The target is a thioesterase from Bacteroidota. The site is a stretch of beta strands and adjoining loops, where hydrophobic side chains lie among polar and charged ones.

Target sequence: MLKPSEFFKQHIGQEMKTSLSPVLNWLRPTILAVEKGKLVLQHKVREEMTNPMGILHGGITAAIIDDAIGATLFAYDEPYYYVTINLVVDYFAAAKEEDLIIAETIMVKKGRQIANVTCEVWNESRTRLIAKGYSNLLRTERRKPEDSTTDK

The starting design is a 90-residue minibinder: MSGIEVLADLSDDDDPDERELRVRLPDGSEHRLFMQLSDEVDGRPVRRNGVIAIVNDDDRIVYSHTETVDADSTPEEKRAFLRRLQAALA

Predicted starting complex, target first:
Amino acid sequence: MLKPSEFFKQHIGQEMKTSLSPVLNWLRPTILAVEKGKLVLQHKVREEMTNPMGILHGGITAAIIDDAIGATLFAYDEPYYYVTINLVVDYFAAAKEEDLIIAETIMVKKGRQIANVTCEVWNESRTRLIAKGYSNLLRTERRKPEDSTTDK
Amino acid sequence: MSGIEVLADLSDDDDPDERELRVRLPDGSEHRLFMQLSDEVDGRPVRRNGVIAIVNDDDRIVYSHTETVDADSTPEEKRAFLRRLQAALA
């Protein structure tokens, strides 16, 4: 019966897994920090996330960003689902197999109907920006199931 | 007459940078239209963003448009941006 924000806070330092998000479960983020409008996740670049040169696929980087942004909204504990209007990703540097990368989100504006969220992806030491994502999401009238946040 | 017809303004008075309208498209269909201009946090390289989404009764987006504005926009420039986004539907 935990709200999403409470569940995330209880799992700081742990890999996050839910029954509600197969994509999140595949990405296997570790939660590093949780605040309202901000989420910090760590991912390990696994072999299956890379191209033949051992470089993280841009599409997987986009999935990491999209998932982090969605989770940031989920942690507002609202009874509504959001759908993505757009996602734009700028790529600046490569990440390699076995790298630990840090996705950090910032809520730019949380309107009544539209949320604008950004996500930066950094190397572990936060000295090199790998990618930056920009997204707008629309609140739908579709309501979340009351127990959606307690499943693992 | 061409373009998007505004049938009603359903916007909340709490946020002048966010609009909700009931509209009729040129094909005669009626939908909800949402607009937002967002600001970004000072002290970072930021990218201001304006968005329109037109949504059918099943909460599906049937049209969207996103546009970037300069980071130092004034309130007047934000309103002009929203007008340009609305005009882009015409």

All structures here are computed, and every effect on binding is a prediction drawn from the modelled interface rather than a measurement.

## Step 1: Position 36

What does Q36M do in the binder's third strand? The calculation favors it, and it is carried forward. Gln36 lay against target Lys109 and Ile114 and hydrogen-bonded to the Ile114 backbone. Methionine gives up that bond but keeps both neighbors and adds Ala115, suggesting that nonpolar packing is worth more here.

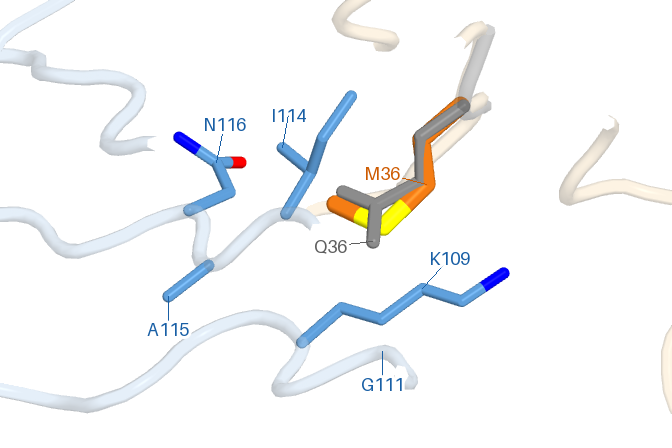
Q36M near target Lys109, Ile114 and Ala115, with the old side chain gray, the new one orange and target residues blue. These views use one predicted model apiece and draw its polar contacts as dashes; a bond that most other predictions lack is treated as absent in the text.

## Step 2: Position 40

How does E40Q fare, farther along that strand? It is inferior by the score and is dropped. Binder Glu40 rested on target Val108 and formed a salt bridge with Lys132. Glutamine, similar in size but neutral, loses the bridge and only grazes Val108. Binder Arg47 also loses its contacts with target Asp90 and Tyr134.

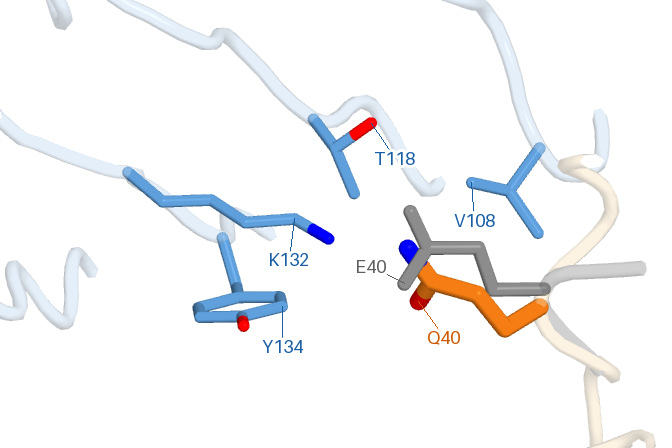
E40Q beside target Val108 and Lys132.

## Step 3: Positions 18, 32 and 64

What follows from combining E18L, R32Y and S64Y? Predicted binding is far weaker than for the best design so far. Binder Glu18 had hydrogen-bonded to the backbone of target Arg112, Gln113 and Ile114, which a leucine side chain cannot do. Binder Arg32 had paired with target Glu141, while Ser64 made little contact. The variant cannot be placed reliably, so the cause stays uncertain.

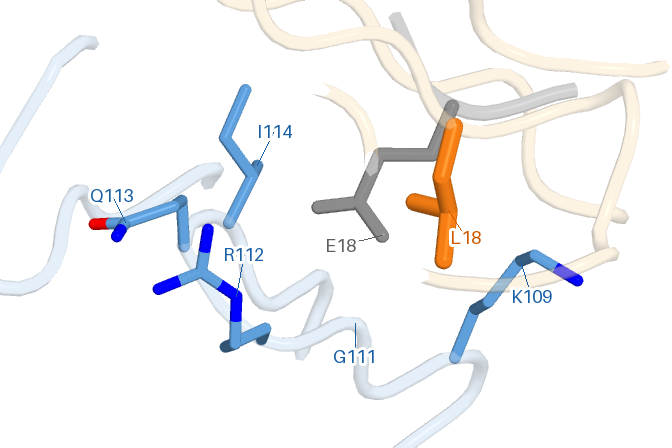
E18L with target Arg112, Gln113 and Ile114.

## Step 4: Positions 37, 40 and 53

How are the larger side chains of L37W, E40Y and A53L received? The calculation strongly disfavors them. Binder Leu37 had made a backbone hydrogen bond to target Lys109, and binder Ala53 had just reached target Ile85. No dependable arrangement emerges for the variant. Added bulk or the missing Glu40 charge could be responsible.

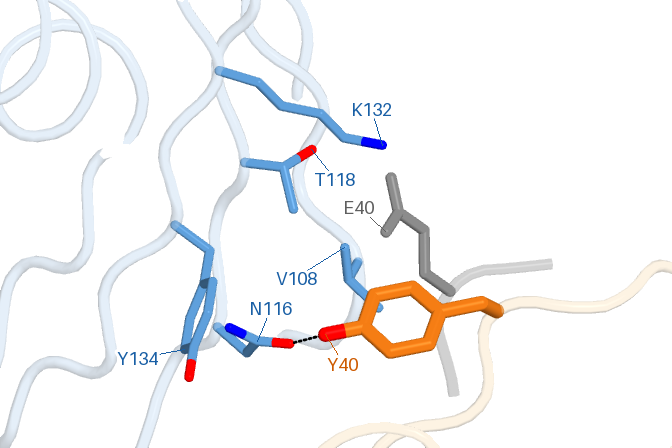
E40Y near target Val108, Lys132 and Tyr134.

## Step 5: Positions 18, 36 and 37

What about E18K, M36R and L37F? The trio is far inferior by the score, and its position on the target is unresolved. Two positive charges replace residues that sat against target Arg112 and Lys109, so repulsion is a plausible explanation.

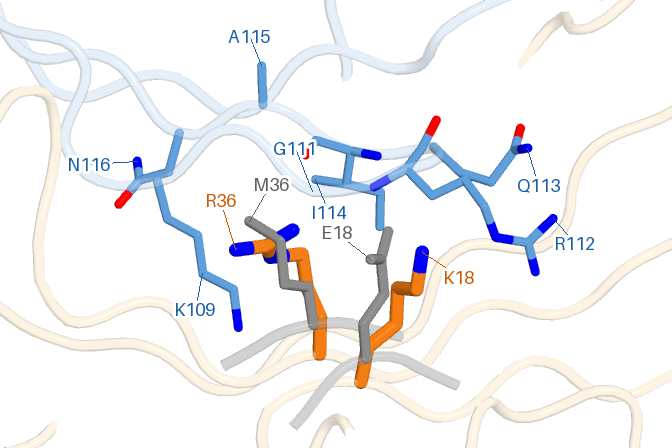
M36R and E18K laid onto the earlier design's pose, near target Lys109, Arg112 and Ile114.

## Step 6: Positions 15 and 20

Which way do D15H and E20Q move the design? It is predicted to bind more weakly. In a binder loop, Asp15 formed a salt bridge with target Lys109, whereas histidine leans on Gly111 and Arg112. Binder position 20 makes little contact in either form. The lost bridge may matter, although binder Asp17 now pairs with the same lysine.

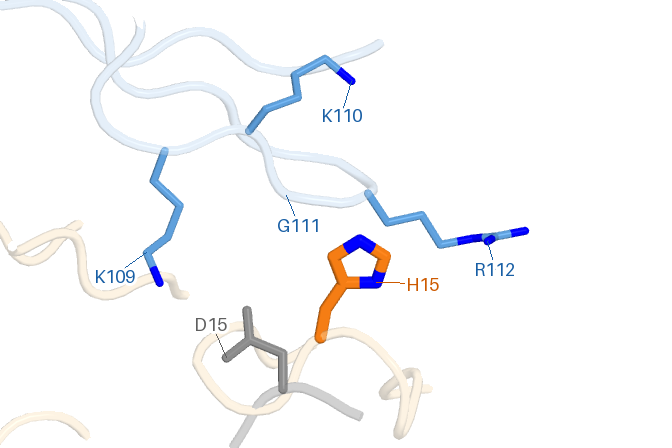
D15H beside target Lys109, Gly111 and Arg112.

## Step 7: Position 38

What happens when S38A removes a hydroxyl from the third strand? The score is essentially unchanged, so serine stays for now. Alanine still touches target Lys109 and Asn116 but loses the hydrogen bond to Asn116. That bond appears dispensable, though contacts also rearrange at binder Arg47 and Asn49.

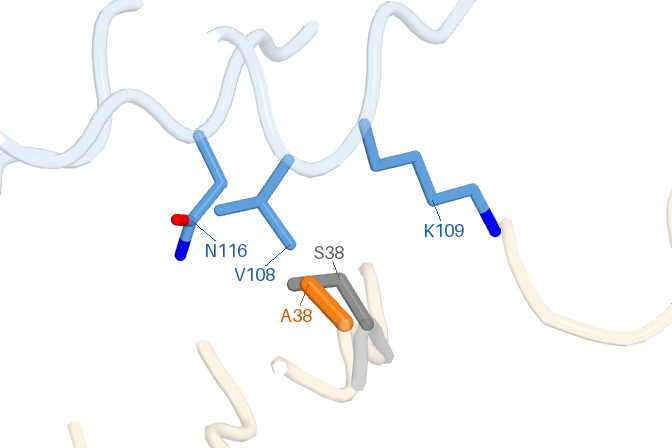
S38A with target Val108, Lys109 and Asn116.

## Step 8: Positions 32, 36 and 49

How do R32K, M36E and N49Y compare with the best design so far? They are heavily disfavored by the calculation. Glutamate puts a charge where methionine met target Ile114, and tyrosine replaces an asparagine that hydrogen-bonded to target Asn136. Lysine keeps the charge that paired with target Glu141. Without a trustworthy model of this complex, the new contacts are unknown.

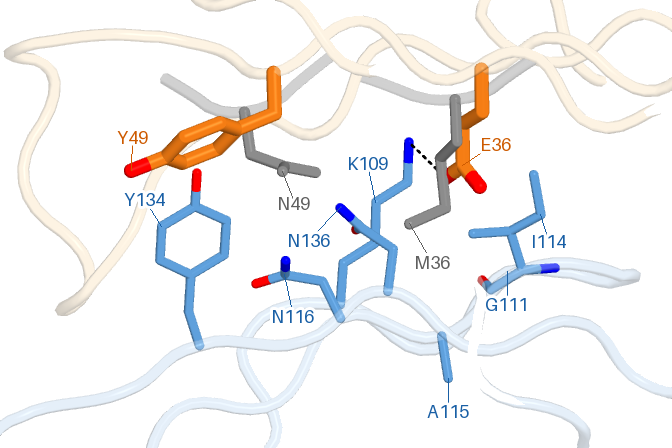
M36E and N49Y near target Ile114, Asn116 and Asn136.

## Step 9: Positions 37, 38 and 51

What comes of the smaller side chains in L37V, S38A and V51A? The variant is superior by the score, and all three mutations join Met36 in the best design so far.

Binder Val37 loses the backbone bond to target Lys109, and Ala38 again stays against target Lys109 and Asn116. In the fourth strand, Ala51 keeps target Asn136 but leaves Ile85 and Ile114. Binder Asp42 gains a salt bridge with target Lys132 while nearing the like-charged Glu120. These mixed changes do not readily explain the gain.

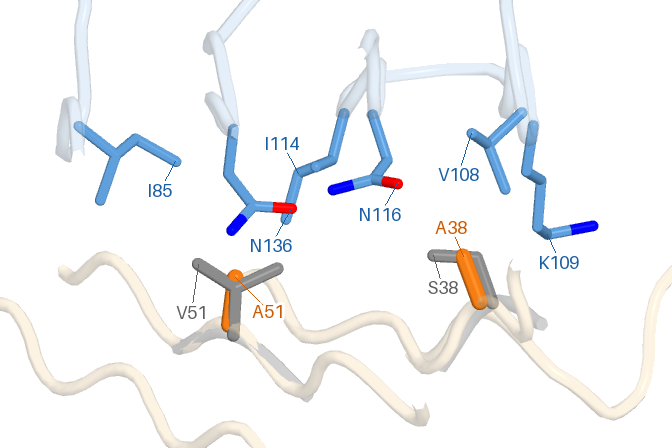
S38A and V51A with target Ile85, Lys109, Asn116 and Asn136.

## Step 10: Positions 38, 39 and 48

Where do A38N, D39P and R48V lead? The design is predicted to bind much more weakly. Binder Asn38 hydrogen-bonds to target Asn116, and Pro39 touches more of the target than aspartate did, while position 48 still has no lasting contact. However, the binder shifts, and its Asp12 and Glu18 lose their bonds to target Arg112. Proline, which lacks a backbone NH, may disturb the strand.

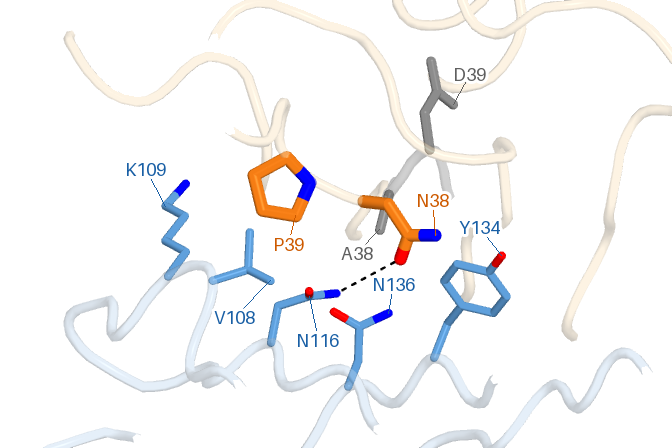
A38N and D39P near target Val108, Lys109 and Asn116, with the old binder laid onto the new pose.

## Step 11: Position 40

What does E40Q do in the current background? It is far inferior by the score. Binder Glu40 had touched target Val108 and Thr118 and paired with Lys132, while glutamine only skims Val108. As in step 2, the negative charge seems to be what counts.

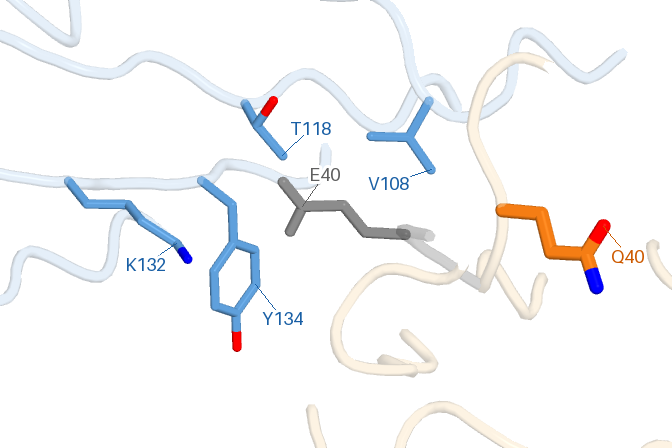
E40Q with target Val108, Thr118 and Lys132.

## Step 12: Positions 38, 47 and 66

How does the nonpolar set A38M, R47M and T66V perform? The calculation disfavors it by a wide margin. Binder Met38 adds contact with target Val108, but Met47 cannot keep arginine's salt bridge to target Asp90 or its hydrogen bond to Tyr134. Binder Val66 touches target Asn86 without threonine's hydrogen bond. The bridges from binder Asp15 and Glu40 also vanish, and extra packing apparently cannot repay these losses.

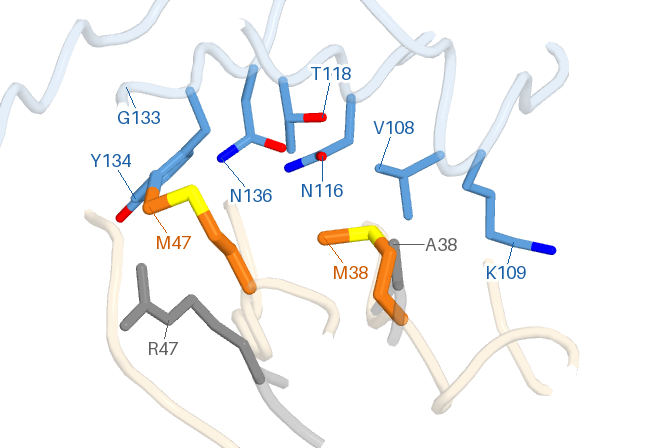
A38M and R47M near target Val108, Thr118 and Tyr134.

## Step 13: Positions 35, 38 and 61

What is the effect of M35W, A38S and I61P? Predicted binding weakens sharply. Binder position 35 stays marginal, and Ser38 restores a hydrogen bond to target Asn116. The binder's loop residue Ile61 had covered target Val83, Ile85 and Leu138, a hydrophobic patch that proline leaves. That loss may contribute, as may the disappearance of binder Glu40's salt bridge.

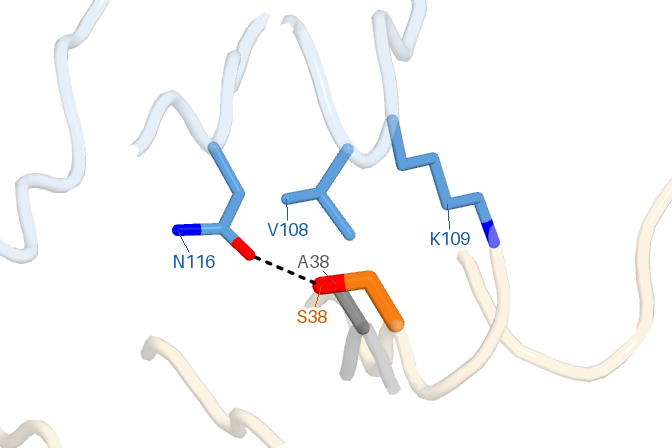
A38S beside target Val108, Lys109 and Asn116.

## Step 14: Position 50

What does G50Y bring to the fourth strand? The result is inferior by the score. Glycine lay just within reach of target Asn136, and tyrosine finds no lasting partner on the target. Binder Glu40 and Asp42 both lose their bridges to target Lys132, which points to an indirect effect.

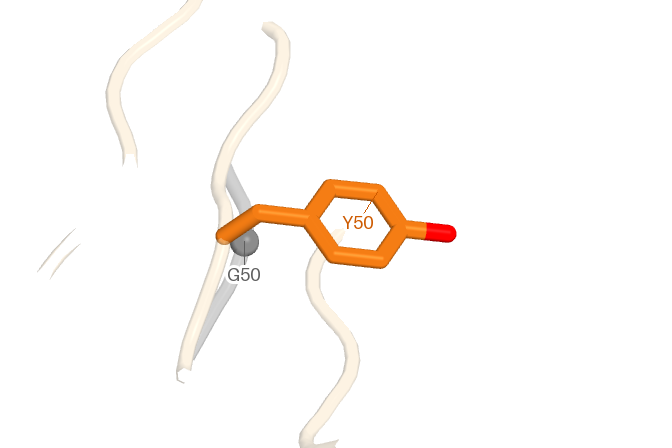
G50Y, with no target residue close enough to be drawn.

## Step 15: Positions 34 and 49

How do F34Y and N49Q turn out? The variant is predicted to bind more tightly, and both mutations are kept. Binder Tyr34 preserves phenylalanine's packing against target Gln113, Ile114 and Leu138. Binder Asn49 had only brushed target Asn116, whereas the longer glutamine hydrogen-bonds to it and rests on Tyr134. The added reach may help, but neither mutation is tested alone. Binder Asp42 meanwhile loses its bridge to target Lys132.

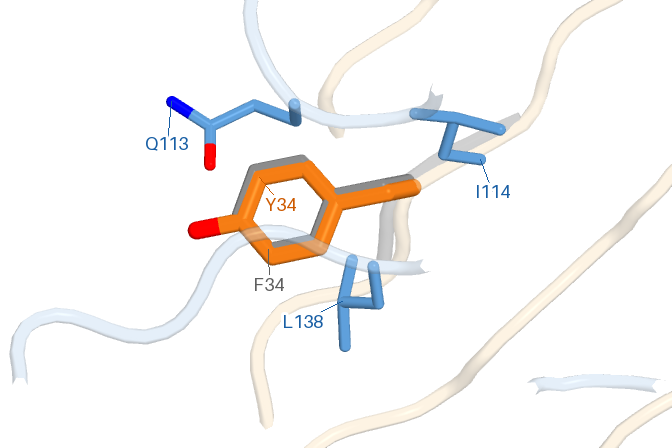
F34Y with target Gln113, Ile114 and Leu138.

## Step 16: Position 40

What difference does E40N make? The calculation disfavors it, so Glu40 stays. The shorter, neutral asparagine loses contact with target Val108 and Lys132. It also removes a like charge near target Glu120, but that relief appears too small to compensate.

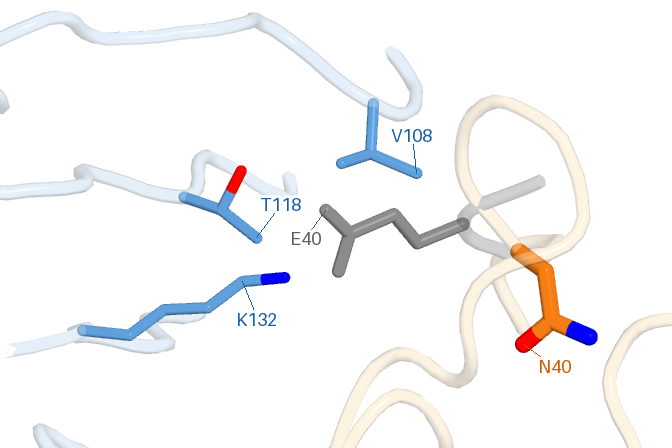
E40N near target Val108, Thr118 and Lys132.

## What this target wants

The best design overall comes from step 15 and carries F34Y, Q36M, L37V, S38A, N49Q and V51A. It is far superior to the start by the score, and its interface is predicted with confidence.

Final sequence: MSGIEVLADLSDDDDPDERELRVRLPDGSEHRLYMMVADEVDGRPVRRQGAIAIVNDDDRIVYSHTETVDADSTPEEKRAFLRRLQAALA

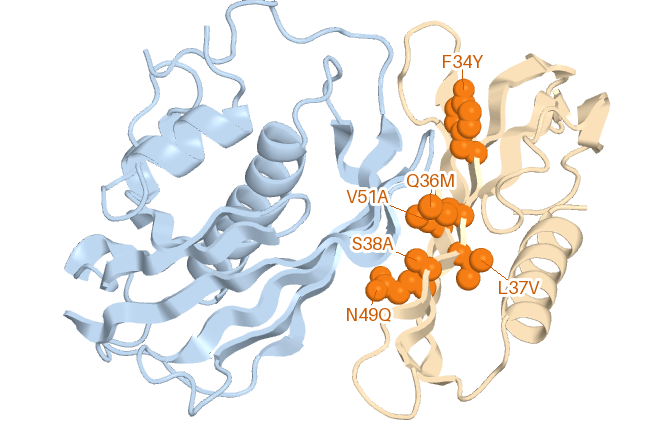
The whole final complex, with the target pale blue, the binder pale orange and side chains that differ from the start as orange spheres.

The predictions favor a hydrophobic center, with an aromatic ring at binder position 34 and methionine at 36 against target Ile114. Beside them, binder Ala53, Val55 and Ile61 cover target Leu138. Small side chains suffice at binder positions 38 and 51.

Around that center they favor complementary charges, most clearly binder Glu40 facing target Lys132. The best design also pairs binder Asp12, Asp15 and Arg47 with target Arg112, Lys109 and Asp90, respectively. Hydrogen bonds run from binder Glu18 to the target backbone around Gln113, from Gln49 to target Asn116, and from Thr66 to target Asn86, though none of these is tested in isolation.

The predictions argue against neutralizing binder position 40 or placing tyrosine at 50. On the less certain evidence of combined mutations, they also discourage positive charges near target Lys109 and Arg112, proline at binder positions 39 or 61, and trading polar partners for nonpolar bulk.